# Substitutions in a nanobody designed against ribosomal protein bS6

The target was bS6, a protein of the small ribosomal subunit, from Dehalococcoides mccartyi. The site lay across its beta strands and the adjoining loops, a surface that mixes hydrophobic and charged side chains.

Target sequence: MAASELLKSRVENLRDYELVVILTTDTPKEKVEAILEGISKTIAEKEGSFTEVNHWGKRKLAYLIGRYVEGYYVFIKMKAKPSSIRKISTDLRISEQVIRHMAINMDEE

Starting nanobody (VHH) sequence: QLQLVESGGGLVQAGGSMRLSCAASRNADIDNMGWHRQAPGKQRELVAKIATLSIKYADSVKGRFTISRDNTKNTVYLQMNSLKVEDTAVYYCAALDFPEERYYWGQGTQVTVSS

Here is the predicted structure of the unmutated complex.
């Protein structure tokens, strides 16, 4: 069996993801960068990497019923394995600075 | 809740062009909008999707279809060129609404390509 065929059968593939992270507006820049570094480290454990990071800054939230009316938006293109995305989602869900997040697999629906 | 309103479908001859529009009912944290289609007797399939930094097309439409977005109007467009009979389908607008991670779908618009 060729090595390339063996790799295909055993390797979780990198996929194209776009991640949005919305942080509280009072999050210091230093902490924003620490959160992004944590995400980058998590995906790098499994060969992932950021391909683009875009800080949109403060924006109004789509709904005003929660305690927050604005958030600090960061959009990230990345290559990552799905298992890394699941870990990131778990970590961001419990972070006090993260109002919400969403990862879109650009290769699937 | 989010409502999506499609417009622009109809009848066109093969080789022709058509532009679809889809407007979202609110200014939203909608990071992902796109178009799917369903031909009679087939499963619904992705045609194109657009996120903030990324665009993806189905292989069958690359080079012929172009998705674009007007963030000031929460509207996504699908420009369809060099249409083929195989492109005949009901085209559905879709958007992923955050934080519920729930897709919303339009009612669909018929595109019919005649030979």
């Amino acid at each position: 069996m060729a090595a390339s065929e063996l790799l295909k059968s055993r390797v979780e593939n990198l996929r194209d993801y776009e991640l949005v992270v919305i942080l509280t507006t009072d999050t210091p820049k230093e902490k924003v960068e620490a959160i992004l570094e944590g995400i980058s480290k998590t995906i790098a454990e499994k060969e992932g990497s950021f391909t683009e990071v875009n800080h949109w800054g403060k924006r109004k939230l789509a709904y005003l019923i929660g305690r927050y009316v604005e958030g600090y938006y960061v959009f990230i293109k990345m290559k990552a394995k799905p298992s890394s995305i699941r870990k990131i989602s778990t970590d961001l869900r419990i972070s006090e600075q993260v109002i919400r997040h969403m990862a879109i697999n650009m290769d699937e629906e | 809740q989010l409502q999506l309103v499609e417009s622009g479908g109809g009848l066109v001859q093969a080789g022709g062009s058509m532009r679809l529009s889809c407007a979202a009912s609110r200014n939203a944290d909608i990071d992902n909008m796109g178009w799917h289609r369903q031909a009679p007797g087939k499963q619904r399939e992705l045609v194109a999707k657009i996120a903030t930094l990324s665009i993806k097309y189905a292989d069958s439409v690359k080079g012929r279809f172009t998705i674009s977005r007007d963030n000031t109007k929460n509207t996504v467009y699908l420009q369809m060129n060099s249409l083929k009979v195989e492109d005949t389908a009901v085209y559905y607008c879709a958007a992923l609404d955050f934080p519920e991670e729930r897709y919303y779908w339009g009612q669909g618009t018929q595109v019919t390509v005649s030979s």

All structures and binding effects here were computed, not measured. Each variant was compared with the parent, meaning the best design up to that point. Numbering is sequential along each chain, with no antibody scheme, and residues belong to the binder unless marked as the target's.

## 1. K49Y

In the K49Y variant, the predicted interaction with the target was greatly weakened. K49, in CDR2, had hydrogen bonded to the backbone of target N105 and E108 and lain against target M106. The variant could not be placed reliably, probably because a rigid tyrosine cannot reach those backbone groups as lysine's amine can.

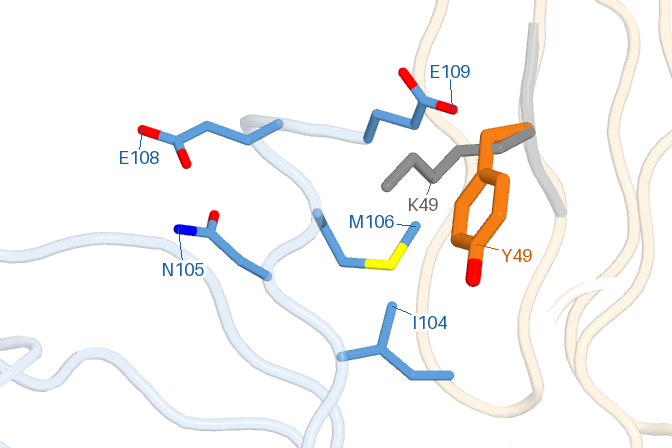
K49Y overlaid on the parent's pose near target N105, M106 and E108, with the old side chain gray, the new one orange and target residues blue. Dashes in these pictures mark polar contacts in a single prediction; the text follows the consensus of the predictions, so the two can differ.

## 2. L53H

The modelled interaction between the target and the L53H variant suffered badly. L53, in CDR2, had nestled among target E18, E52, N54, F75, I76 and K77, with a backbone hydrogen bond to target E18. No dependable pose emerged, though a polar imidazole may be a poor replacement for leucine beside target F75.

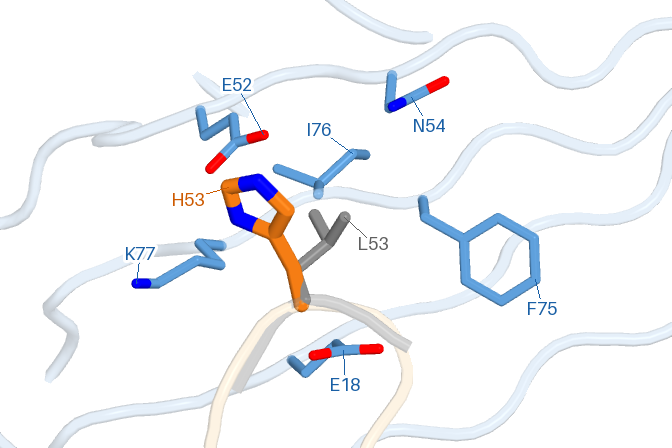
L53H superimposed on the parent's pose, with target E18, F75 and K77.

## 3. A51R+P99V

A51R+P99V appeared to impair predicted binding severely. A51 in CDR2 had touched target M106, and P99 in CDR3 had touched target Y63. The variant's placement was uncertain. Arginine might overcrowd a space that alanine fitted, but neither substitution was tested alone.

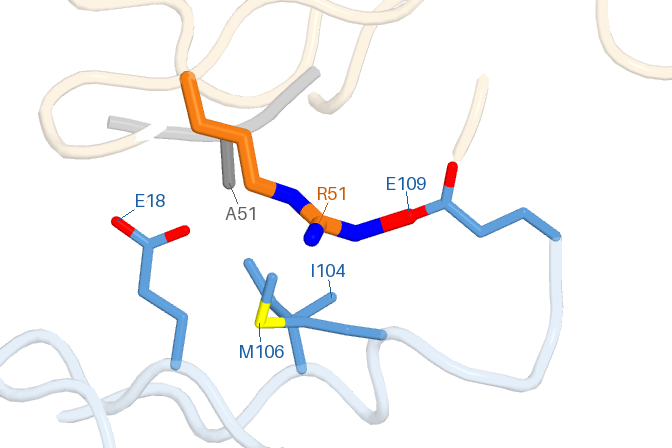
A51R with target E18, I104, M106 and E109.

## 4. I55V

With I55V on the binder, predicted affinity roughly matched the parent's. Isoleucine and valine both only grazed target M106 from this CDR2 position, so there was probably little to lose. A contact between framework H36 and target E109 disappeared, and the parent was kept.

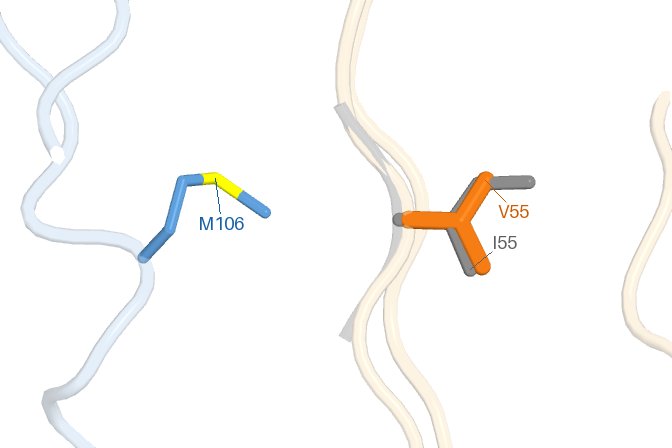
I55V beside target M106.

## 5. F98T

What F98T did, basically, was sharply reduce predicted binding. The ring of F98, in CDR3, had rested on target R100 and M102, and without it no convincing complex was found. Threonine is probably too short and polar to cover that surface.

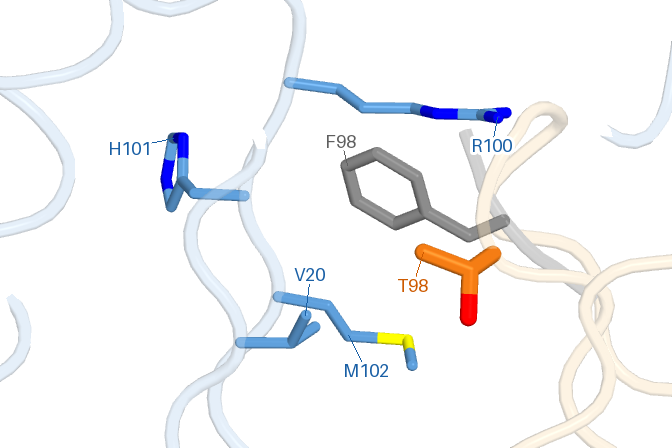
F98T laid over the parent's pose, with target V20, R100, H101 and M102.

## 6. K56R

In the K56R variant, the predicted interaction was preserved. Like lysine, arginine at this CDR2 position formed salt bridges with target D16 and D107 and leaned on target M106, which suggests that either positive side chain suits the acidic pair. With no clear gain, K56 stayed.

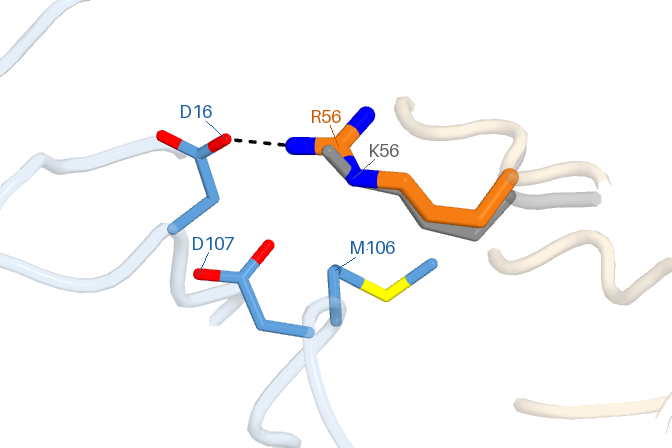
K56R with target D16, M106 and D107.

## 7. S54V

The computed interaction between the target and the S54V variant suffered heavily. S54, in CDR2, had made both backbone and side-chain hydrogen bonds to target E18 and touched target M106. There was no trustworthy pose to inspect, but valine's branched side chain may have crowded this close approach.

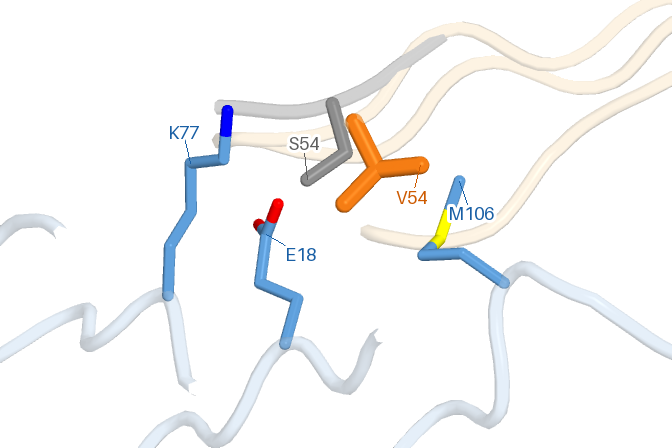
S54V placed on the parent's pose, near target E18, K77 and M106.

## 8. D31V

D31V appeared to improve predicted binding greatly, and it became the parent. D31, in CDR1, had contacted target M102 and I104 while holding its negative charge near target E18. Valine kept the contact with target I104 and removed the like-charge pairing, the likely source of the gain. Elsewhere, L46 gained a backbone hydrogen bond to target E109, and T52 lost its side-chain bond to target E18.

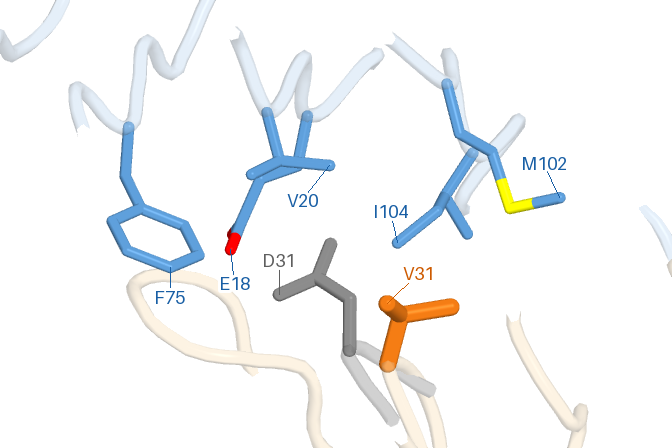
D31V with target E18, V20, M102 and I104.

## 9. N32L+P99F

With N32L+P99F, predicted affinity increased relative to the parent, and both substitutions were carried forward. In CDR1, L32 added target M106 to asparagine's contact with target I104. In CDR3, F99 kept proline's contact with target Y63 and its backbone hydrogen bond to target R100, while also reaching target I22, L61, A62 and I65. Both extended the nonpolar packing, so the credit could not be divided.

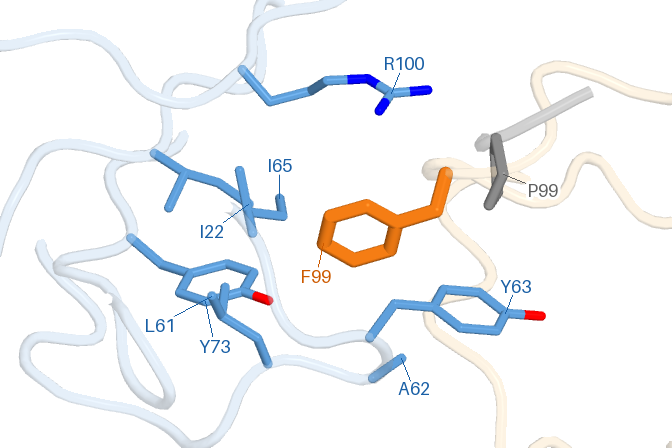
P99F among target I22, L61, A62, Y63 and I65.

## 10. D29F

What D29F did was boost predicted binding, making this variant the parent. D29, in CDR1, had touched target A62 and hydrogen bonded to target Y73. Phenylalanine instead settled against target V20, W56, Y73 and F75. Covering this largely aromatic patch apparently outweighed the lost bond and other losses, including a salt bridge from E101 to target R100.

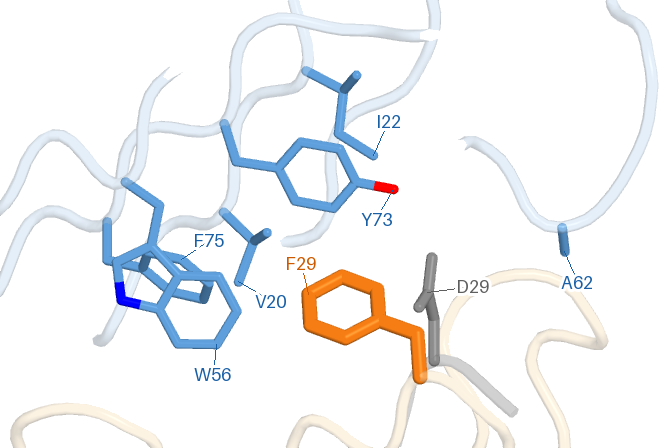
D29F with target V20, W56, Y73 and F75.

## 11. A51V+F98W

In the A51V+F98W variant, the modelled interaction was much weakened. W98 met the same target residues as F98 had. V51 reached beyond target M106 to target E18 and I104, while L32 lost its hold on target I104 and M106. Valine may have displaced L32, although a cost from the larger tryptophan could not be excluded.

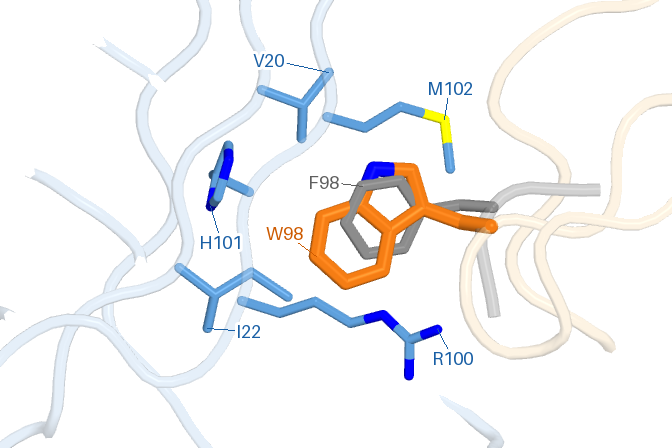
F98W with target V20, I22, R100, H101 and M102.

## 12. S54G

The predicted interaction between the target and the S54G variant was essentially unaffected. Glycine kept the backbone hydrogen bond to target E18 but gave up the side-chain bond and the contact with target M106. The hydroxyl therefore seemed dispensable, though the parent retained serine.

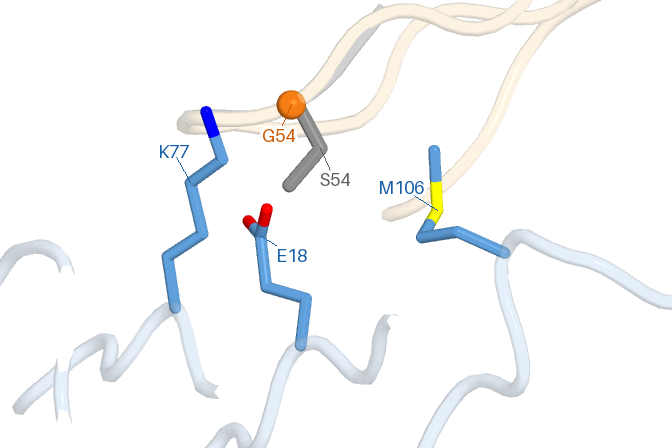
S54G near target E18, K77 and M106.

## 13. D97E

D97E appeared to have no real effect on computed binding and was not adopted. Either acid at this CDR3 position only brushed target M102, so an extra methylene presumably had little to act on.

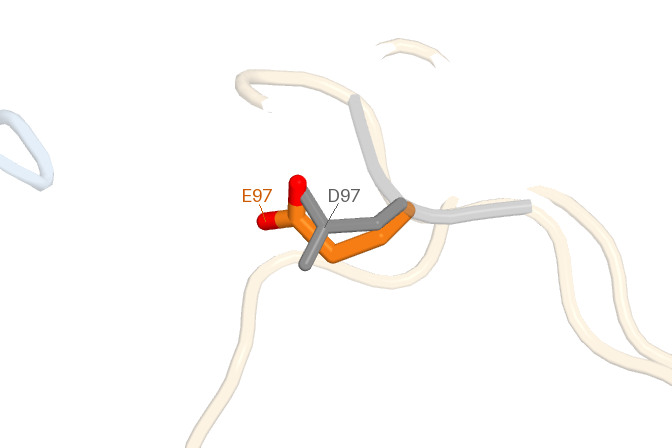
D97E, with no target residue near enough to be drawn.

## 14. L53W+F98L

With L53W+F98L, predicted affinity decreased relative to the parent. W53 retained leucine's contacts, whereas L98 held on to target V20, I22 and M102 but lost target R100 and H101. Meanwhile, F29 came away from target V20 and T52 from target W56. Either reduced coverage at 98 or added bulk at 53 could have been responsible.

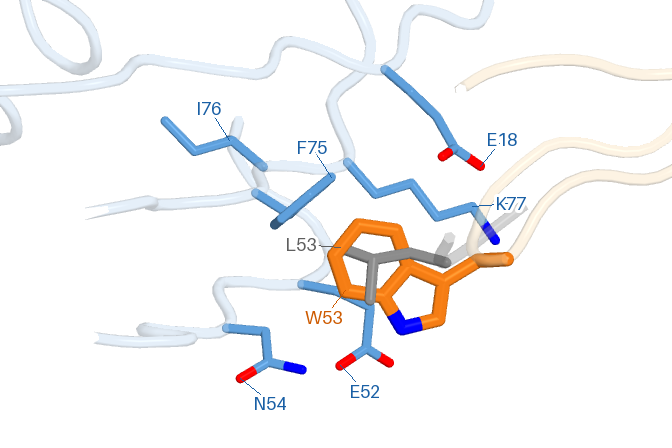
L53W with target E18, N54, F75 and K77.

## 15. T52I+L53Y

What T52I+L53Y did, basically, was leave predicted binding as it was, so the parent stood. I52 reproduced threonine's contacts with target W56 and F75. Y53 made fewer packing contacts than leucine but hydrogen bonded to target W56, and both positions kept their backbone bonds to target E18. A ring could evidently fit at 53, at least beside I52, so size alone seems unlikely to explain L53H.

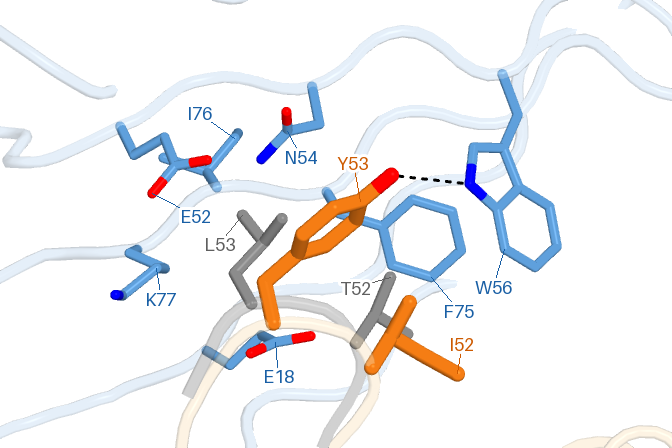
T52I+L53Y with target E18, N54, W56, F75 and K77.

## 16. S54P

In the S54P variant, the predicted interaction was drastically weakened. Proline only skimmed target K77 and M106, and the backbone hydrogen bonds to target E18 vanished at positions 52, 53 and 54. Proline lacks an amide hydrogen and restricts the backbone, which plausibly disrupted the loop's grip on that glutamate.

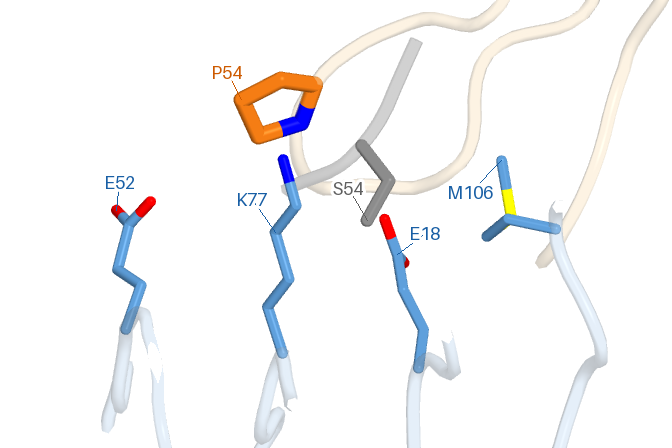
S54P with target E18, E52, K77 and M106.

## 17. V31A

The modelled interaction between the target and the V31A variant was about unchanged, and V31 stayed. Valine had sat against target V20 and I104, while alanine scarcely reached target M102 and I104. This supported the idea that D31V helped mainly by removing the charge.

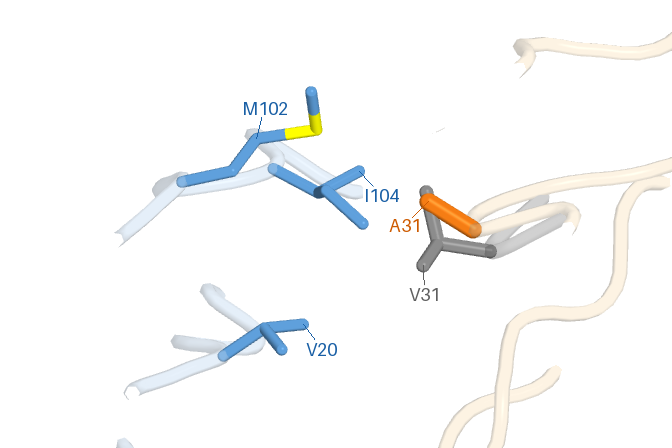
V31A near target V20, M102 and I104.

## 18. S54A

S54A appeared to make no difference to predicted binding and was not carried forward. Alanine lost the side-chain hydrogen bond to target E18, kept the backbone one, and touched target K77 as well as target M106. As with glycine, a small residue with a free backbone amide seemed sufficient.

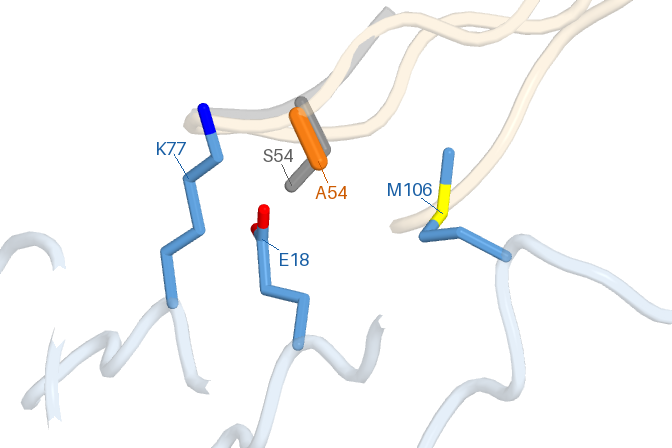
S54A beside target E18, K77 and M106.

## The best design and what the target wants

The best design was D29F+D31V+N32L+P99F, which had a confidently modelled interface and was predicted to bind far better than the start.

Final sequence: QLQLVESGGGLVQAGGSMRLSCAASRNAFIVLMGWHRQAPGKQRELVAKIATLSIKYADSVKGRFTISRDNTKNTVYLQMNSLKVEDTAVYYCAALDFFEERYYWGQGTQVTVSS

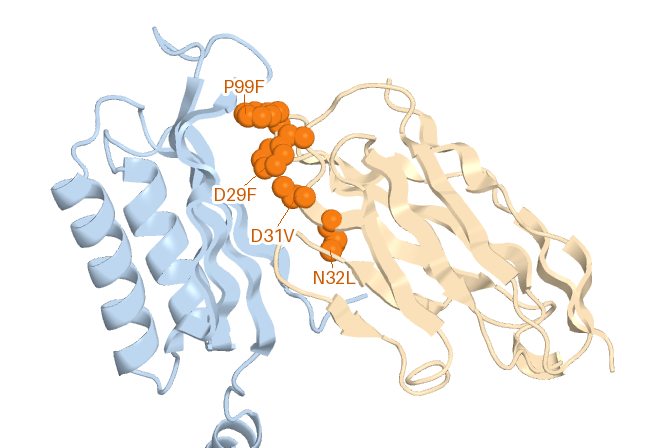
The final complex, with the target pale blue, the binder pale orange and the side chains that differ from the start as orange spheres.

The predictions favored hydrophobic coverage from CDR1 and CDR3: phenylalanine at 29 on the patch around target W56, Y73 and F75, phenylalanine at 98 over target R100 and M102, and L32 with F99, which were tested only together. Position 31, near target E18, did best with a small uncharged residue, either valine or alanine.

In CDR2, they favored lysine at 49 to meet the target backbone, lysine or arginine at 56 for target D16 and D107, and an undisturbed backbone at 52 to 54 around target E18. Serine, glycine and alanine all served at 54. Leucine suited 53, as did tyrosine when paired with I52.

The predictions argued against aspartate at 31, tyrosine at 49, histidine at 53, valine or proline at 54, and threonine at 98. Enlarging A51 or replacing F98 with leucine or tryptophan also looked risky, although that evidence came only from paired substitutions.